# Substitutions in an antibody Fv against a DUF493 protein

A lone methionine stood out at the binding site, a hydrophobic side chain on a sheet studded with lysines and bordered by a helix. The target was a DUF493 domain-containing protein from Flavobacteriales, and the binder was an antibody Fv.

Target sequence: MTPKENPEEFYSRFQEQLKESQEWPGPFMFKFIIRGDDQKVAKLREIFEGTDAKYKLKNSSKKTFVSVSFLATMKNPASVIDLYKKASAIEGIITL

Starting Fv: VH: EVQLVESGGGLVQPGGSLRLSCAASGFDNNKGYTHWVRQAPGKGLEWLGEIIFIPGVIDYADSVKGRFTISADTSKNTAYLQMNSLRAEDTAVYYCAREDNRIVRFPFAYWGQGTLVTVSS VL: DIQMTQSPSSLSASVGDRVTITCRASQDENVFLAWYQQKPGKAPKLLIYSATKLQSGVPSRFSGSGSGTDFTLTISSLQPEDFATYYCQQIYVDYYTFGQGTKVEIK

Folding the sequences together gives this model.
Amino acid sequence: MTPKENPEEFYSRFQEQLKESQEWPGPFMFKFIIRGDDQKVAKLREIFEGTDAKYKLKNSSKKTFVSVSFLATMKNPASVIDLYKKASAIEGIITL
Amino acid sequence: EVQLVESGGGLVQPGGSLRLSCAASGFDNNKGYTHWVRQAPGKGLEWLGEIIFIPGVIDYADSVKGRFTISADTSKNTAYLQMNSLRAEDTAVYYCAREDNRIVRFPFAYWGQGTLVTVSS
Amino acid sequence: DIQMTQSPSSLSASVGDRVTITCRASQDENVFLAWYQQKPGKAPKLLIYSATKLQSGVPSRFSGSGSGTDFTLTISSLQPEDFATYYCQQIYVDYYTFGQGTKVEIK
């Protein structure tokens, strides 16, 4: 999201980019970095429980940060955006 | 302009060590992974591992765990591959590759030119 | 881990021919698939991402198709500059598996 773009403008532009990036339904890879807090990892995984997502966790060398990847079949760009919106509520989350 | 340049290849004896560098420009190294890939003479491509510079998350292929170490120097925009206990079968051209920082994920959109490592007596 | 098998391992073709290369995954994991071209002494070049999407600057004679376990790269009319080795790549959750390659040679 650019500094001057409100969330609605960002997600509208993102949805158009997603429509052109691949066919739908189709696989989509979500990648996040969060501070290595078991509660935040659990919250993020709960967001994806309603999907067929397969996931992988990777720690930084000092285990201060965790990279979390989800690969799921997504039916349309709107469903991808819904998951990103839910994930954005996690404090300090970095969306890759 | 996006650019990746590998360096540090050369001739090394079995059991020796060598450090490769991948200098990047035009990338946000905090937003995407840098990958190491090698190709033995006349053979296919083999993924070795990946790093995202900040906060320094790293992963390795099983074939090189314990012998190879990936690191980065964020101030130099450079990733490194430290190779130890080298064997003849490690002889290859070593590439770094980078995903596009845009929304669409195609992780090996950009490649360096490669640097040759020869492990021989 | 998922294995990627390309067919054929090599082929000979003439300029103007339609060339088809296949890539088969050992499991149906709903994965991303990419295709690369590599010429001798050069780095691989991305041609197709997300199985069907043409990378910017790649000629329209290249196309990708398929889903699940079976994927195809097609060159509709082979040009002299297309003689190269082609690799498929599967991108799964943290698996970056290349096929063994298909060499396309002049007949």

All structures and binding changes here were computed, and none was measured. Numbering runs sequentially along each chain, without an antibody scheme, and contact partners lacking a chain label are the target's. Each variant was built on and compared with the best design so far, called the reference.

## Heavy-chain I103K + light-chain I91Y

When I103K + I91Y was examined, predicted binding was diminished. Heavy-chain I103, in CDR-H3, had rested against target F14 and Q17, whereas the lysine found no steady partner. Light-chain residue 91 only grazed M29 either way. A charge may have suited the helix surface poorly, and the starting design remained the reference.

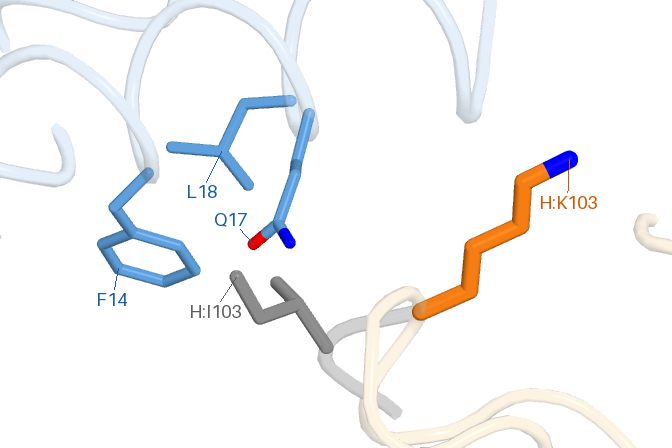
Heavy-chain I103K near target F14, Q17 and L18, with the old side chain gray, the new one orange and target residues blue. In every panel, a dashed line is a polar contact in that particular model; the text follows the consensus of the predictions, so the two can differ.

## Heavy-chain G56Y + V57Q

My read on G56Y + V57Q was a probable large loss in computed affinity. In CDR-H2, heavy-chain G56 had skimmed target S60 and S61, while heavy-chain V57 lay against K58, S60 and S67. The variant could not be placed reliably, so its contacts were unknown. Crowding from a ring in place of glycine was only a guess.

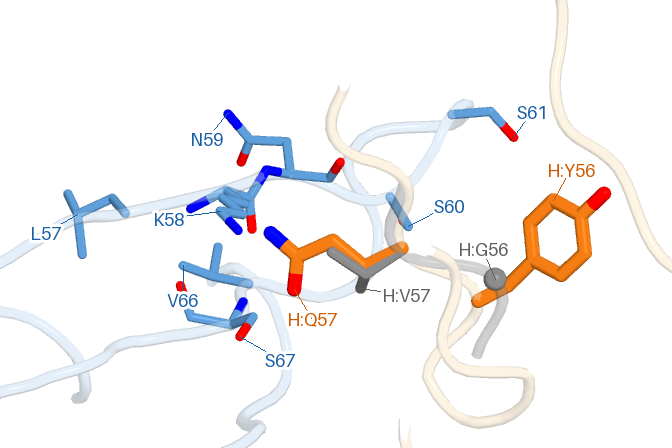
Heavy-chain G56Y + V57Q laid onto the earlier pose, beside target K58, S60, S61 and S67.

## Heavy-chain V57I + light-chain V93L

Introducing V57I + V93L raised the predicted affinity. Heavy-chain I57 kept the valine's partners and also reached target I33. Light-chain L93, in CDR-L3, traded K56 for F70 while holding K54, Y55, S69 and L71. Nearby salt bridges rearranged too, with heavy-chain D59 moving from K58 to K56 and light-chain D94 engaging K31.

Slightly larger aliphatic side chains probably fitted the sheet more closely, although neither substitution could be credited alone. Both were carried into the new reference.

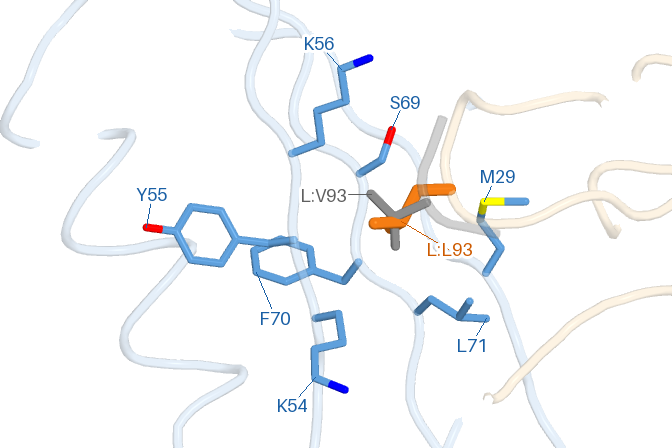
Light-chain V93L among target K54, Y55, K56, S69, F70 and L71.

## Heavy-chain D59Y + light-chain L93N

For D59Y + L93N, the prediction flagged affinity as sharply down. Heavy-chain Y59 lay along target K58, N59 and S60 but could not replace the aspartate's salt bridge to K56. Light-chain N93 met K56 and S69, giving up K54, Y55, F70 and L71. Losing a charge pair and hydrophobic cover together plausibly explained the drop.

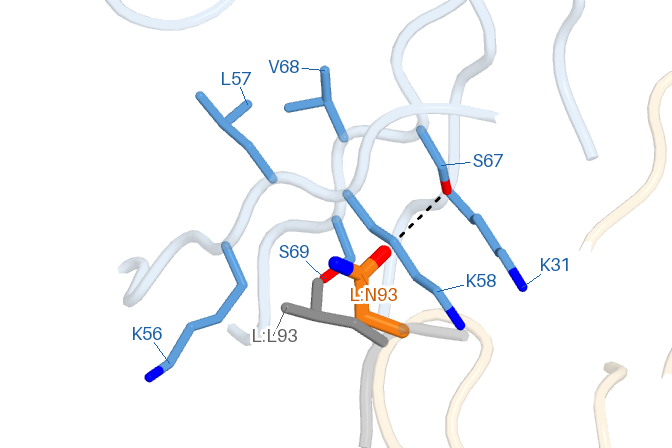
Light-chain L93N near target K31, K56 and S69, with the old binder laid onto the new pose.

## Heavy-chain I103H + light-chain L93A

With I103H + L93A, modelled binding was greatly diminished. Heavy-chain H103 retained target F14 and Q17 but lost L18, which the isoleucine reached in this reference. Light-chain A93 merely brushed M29, K56 and L71. Alanine seemed too short to span the strands as leucine had, though the histidine may have shared the cost.

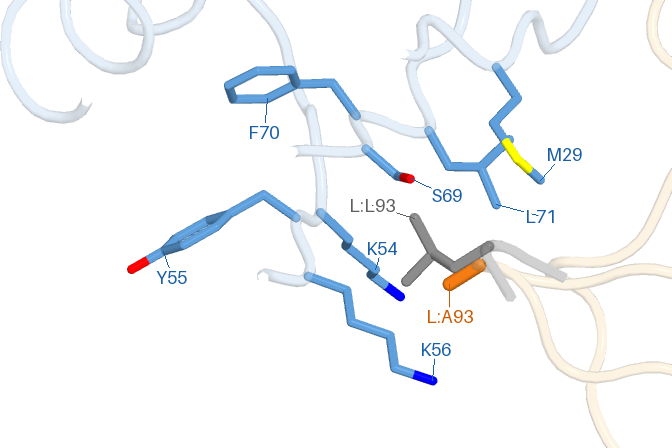
Light-chain L93A beside target M29, K54, K56, F70 and L71.

## Heavy-chain V104Y + light-chain S50H

I read V104Y + S50H as probably making no real difference to predicted affinity. Heavy-chain residue 104 had no lasting contact as valine or tyrosine. In CDR-L2, light-chain S50 had only approached target S21 and Q22, whereas histidine hydrogen-bonded to the S21 backbone and leaned on Q22. The added contacts brought no evident benefit, and the reference stood.

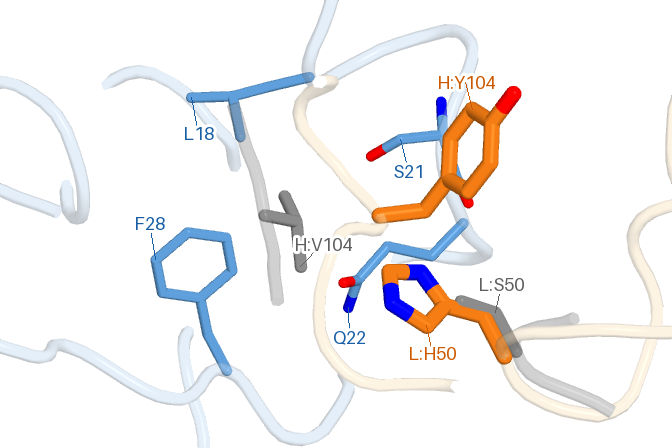
Light-chain S50H and heavy-chain V104Y with target L18, S21, Q22 and F28.

## Heavy-chain D59W + light-chain T52N

Putting D59W + T52N into the binder lowered its expected affinity. Heavy-chain W59 spread over target I33, K58, N59, S60 and S67 and made backbone hydrogen bonds. However, the K56 salt bridge disappeared, and heavy-chain P55 and I57 both left I33. Light-chain residue 52 lost a faint touch on E23. The tryptophan may have gained its contacts at the expense of a useful charge and its neighbours' fit.

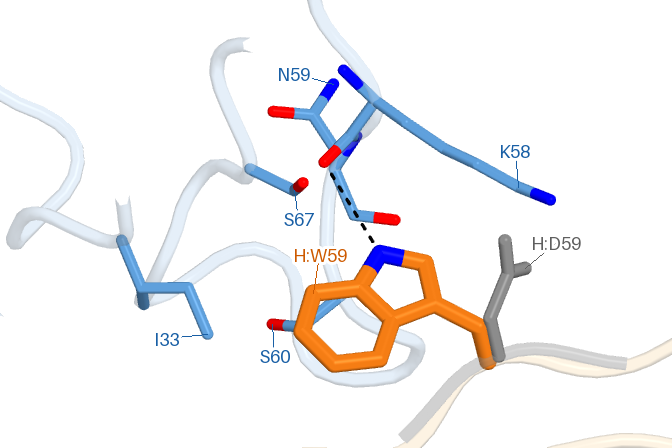
Heavy-chain D59W with target I33, K58, N59, S60 and S67, the old binder laid onto the new pose.

## Light-chain F32Y + D94Y

For F32Y + D94Y, computed affinity came back essentially flat. Light-chain Y32, in CDR-L1, kept target P27, F28, M29 and L71 and added a hydrogen bond to the M29 backbone. Light-chain Y94 exchanged salt bridges with K31 and K58 for packing along those lysines and new hydrogen bonds to S67 and the strand backbone. Gains and losses may have cancelled, and neither substitution was kept.

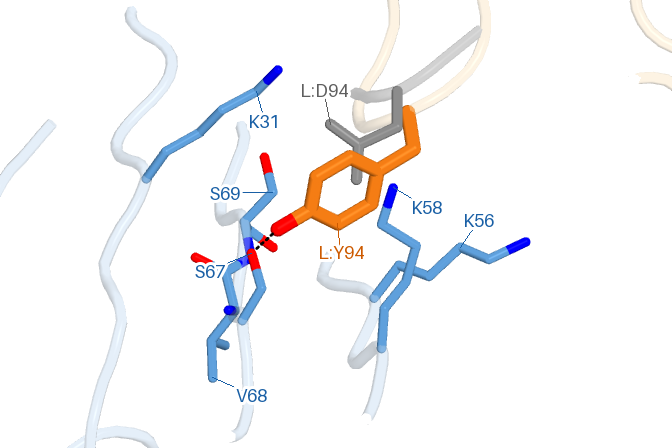
Light-chain D94Y among target K31, K56, K58, S67, V68 and S69.

## Light-chain V31E + Y95W

When V31E + Y95W was tested, predicted binding weakened. Light-chain E31 sat more firmly on target P27 than valine had, but light-chain N30 lost its own contact there. Light-chain W95 scarcely reached K56, where the tyrosine had rested, and heavy-chain D59 switched its salt bridge from K56 to K58. These shifts did not point to a single cause.

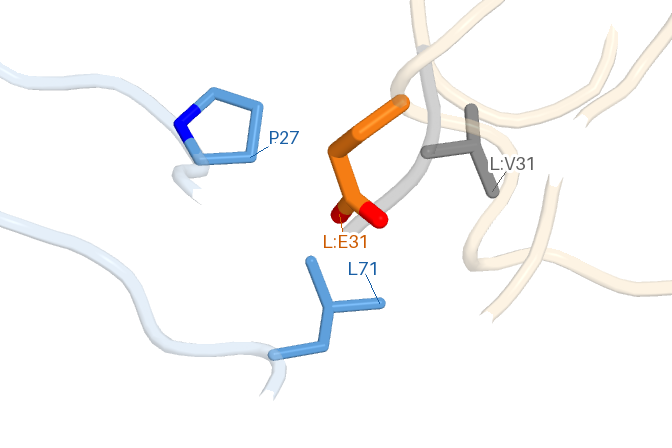
Light-chain V31E beside target P27 and L71.

## Heavy-chain I58T + light-chain F32L

My read on I58T + F32L was a likely gain in modelled affinity. Light-chain L32 held target P27, M29 and L71 while releasing F28. Heavy-chain T58 just grazed K58, where isoleucine had no steady contact. Elsewhere, heavy-chain D59 regained its K58 salt bridge, light-chain S50 settled against Q22, and light-chain L93 added K56.

Because the gains lay mostly away from the substituted positions, I suspected a small reseating of the Fv. This variant became the reference.

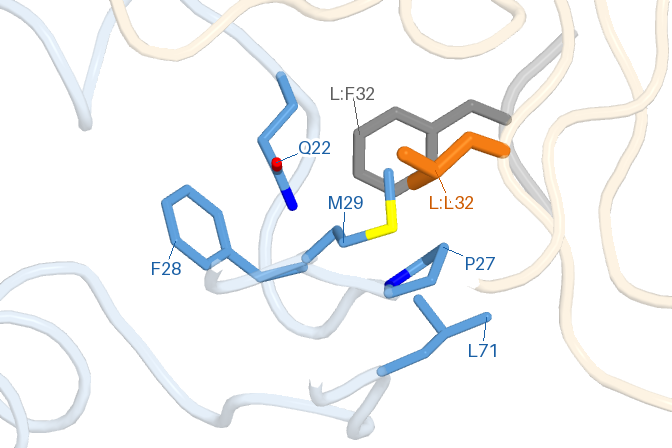
Light-chain F32L with target P27, F28, M29 and L71.

## Heavy-chain V104Y + light-chain K53R

Introducing V104Y + K53R kept predicted affinity about where it was. Heavy-chain Y104 now lay against target F14 and F28, where valine had only skimmed L18 and F28. Light-chain R53 stayed on S21 and Q22 but swapped the E23 salt bridge for hydrogen bonds to the E20 and Q22 backbone. The exchange appeared even, and the reference was retained.

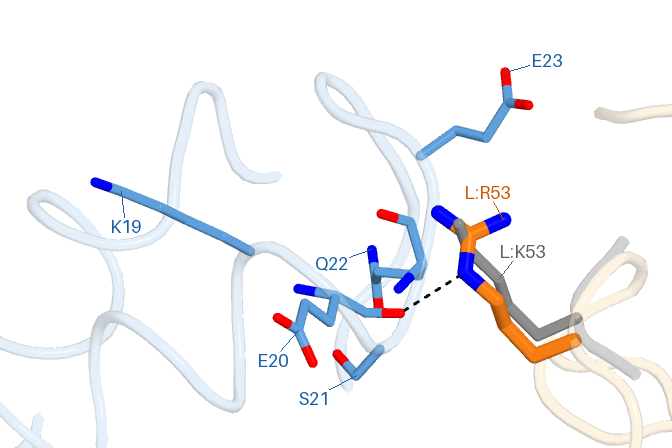
Light-chain K53R beside target E20, S21, Q22 and E23.

## Heavy-chain E50W + I57S

The prediction for E50W + I57S flagged affinity as down. Heavy-chain W50 lost the glutamate's salt bridge to target K58 and hardly reached S67. Heavy-chain S57 gave up I33, K58 and S67, keeping only a trace of S60. Heavy-chain Y33 also lost its hydrogen bond to S67. Both charge pairing and packing around K58 probably mattered.

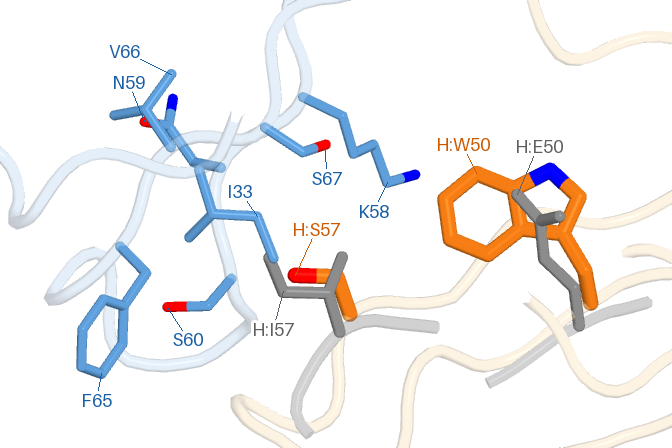
Heavy-chain E50W + I57S near target I33, K58, S60 and S67.

## Heavy-chain T58I + light-chain Y92F

With T58I + Y92F, computed binding was essentially unaffected. Light-chain F92 covered target K54 and L71 as tyrosine had, so the hydroxyl looked dispensable. Heavy-chain residue 58 stayed marginal to K58. This reversal hinted that light-chain F32L had driven the earlier gain, though the accompanying substitution prevented a clean test. The reference did not change.

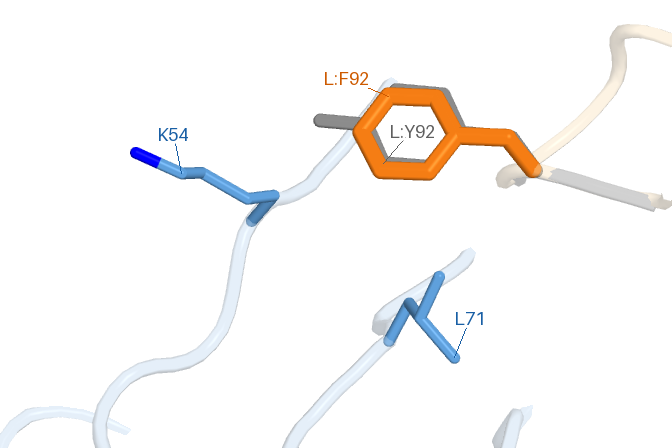
Light-chain Y92F against target K54 and L71.

## Light-chain S50D + Y96S

I read S50D + Y96S as a probable large loss in predicted affinity. Light-chain D50 lost the serine's hydrogen bond to the target S21 backbone and loosened from Q22. Light-chain S96 no longer reached K31, which tyrosine had hydrogen-bonded. Unlike serine or histidine, a charged aspartate side chain cannot donate a hydrogen bond, which may have mattered at position 50, but either substitution could have dominated.

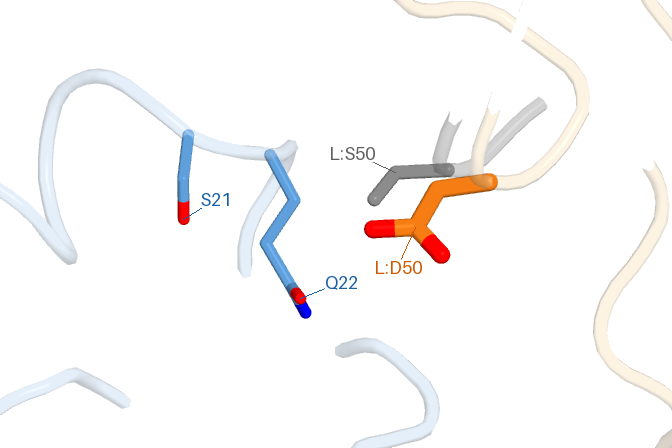
Light-chain S50D beside target S21 and Q22.

## Light-chain Y49N + L93N

Introducing Y49N + L93N lowered the modelled affinity. Light-chain Y49, a framework residue, had leaned on target S21, and asparagine made no stable contact. Light-chain N93 kept K56 and hydrogen-bonded to the backbone of K54 and L71, but surrendered the rest of leucine's broad footprint. Polar bonds seemed a poor replacement, although the lost tyrosine may also have contributed.

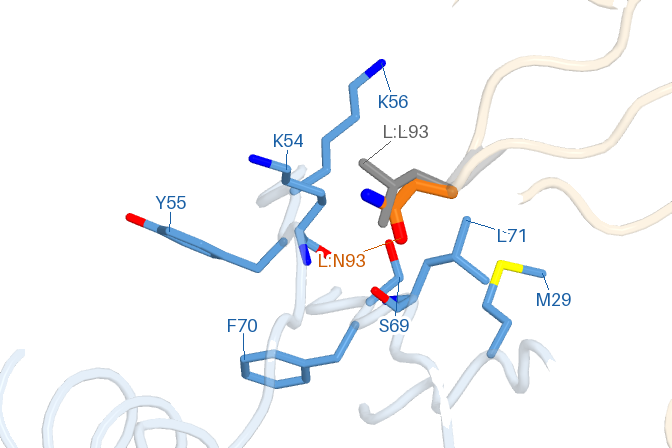
Light-chain L93N among target K54, Y55, K56, S69, F70 and L71.

## Heavy-chain V57I + I58T with light-chain F32L + V93L

The best design overall carried these four substitutions. It was predicted to bind far better than the starting Fv, with a confidently modelled interface.

Final Fv: VH: EVQLVESGGGLVQPGGSLRLSCAASGFDNNKGYTHWVRQAPGKGLEWLGEIIFIPGITDYADSVKGRFTISADTSKNTAYLQMNSLRAEDTAVYYCAREDNRIVRFPFAYWGQGTLVTVSS VL: DIQMTQSPSSLSASVGDRVTITCRASQDENVLLAWYQQKPGKAPKLLIYSATKLQSGVPSRFSGSGSGTDFTLTISSLQPEDFATYYCQQIYLDYYTFGQGTKVEIK

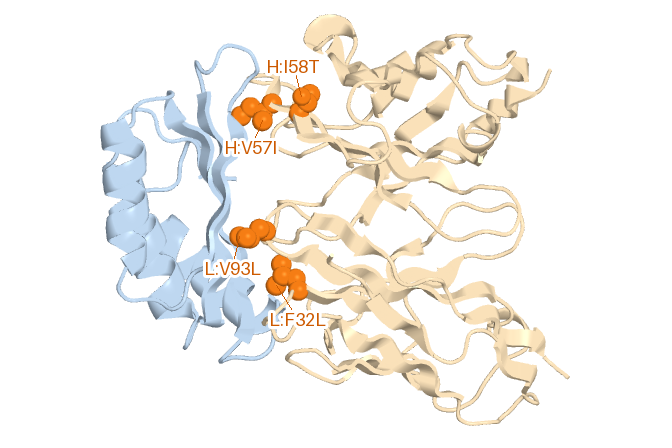
The whole final complex, with the target pale blue, the binder pale orange and side chains differing from the start as orange spheres.

The predictions favored medium-sized aliphatic side chains against the sheet: heavy-chain I57 by target I33, light-chain L93 across K54 to K56 and S69 to L71, and light-chain L32 over P27 and M29. At the helix, designs with heavy-chain I103 fared better than those with lysine or histidine.

Around these, they favored acidic heavy-chain E50 and D59 facing target K58, light-chain Y96 reaching K31, and light-chain Y49 beside S21 with a hydrogen-bond donor at position 50. Heavy-chain 58 and 104 and light-chain 53, 92 and 94 tolerated the alternatives tried.

Since substitutions came in pairs, each preference remained an inference. The predictions argued against small or polar residues at heavy-chain 57 and light-chain 93, aromatics in place of the heavy-chain acids, and aspartate at light-chain 50 combined with a shortened residue 96.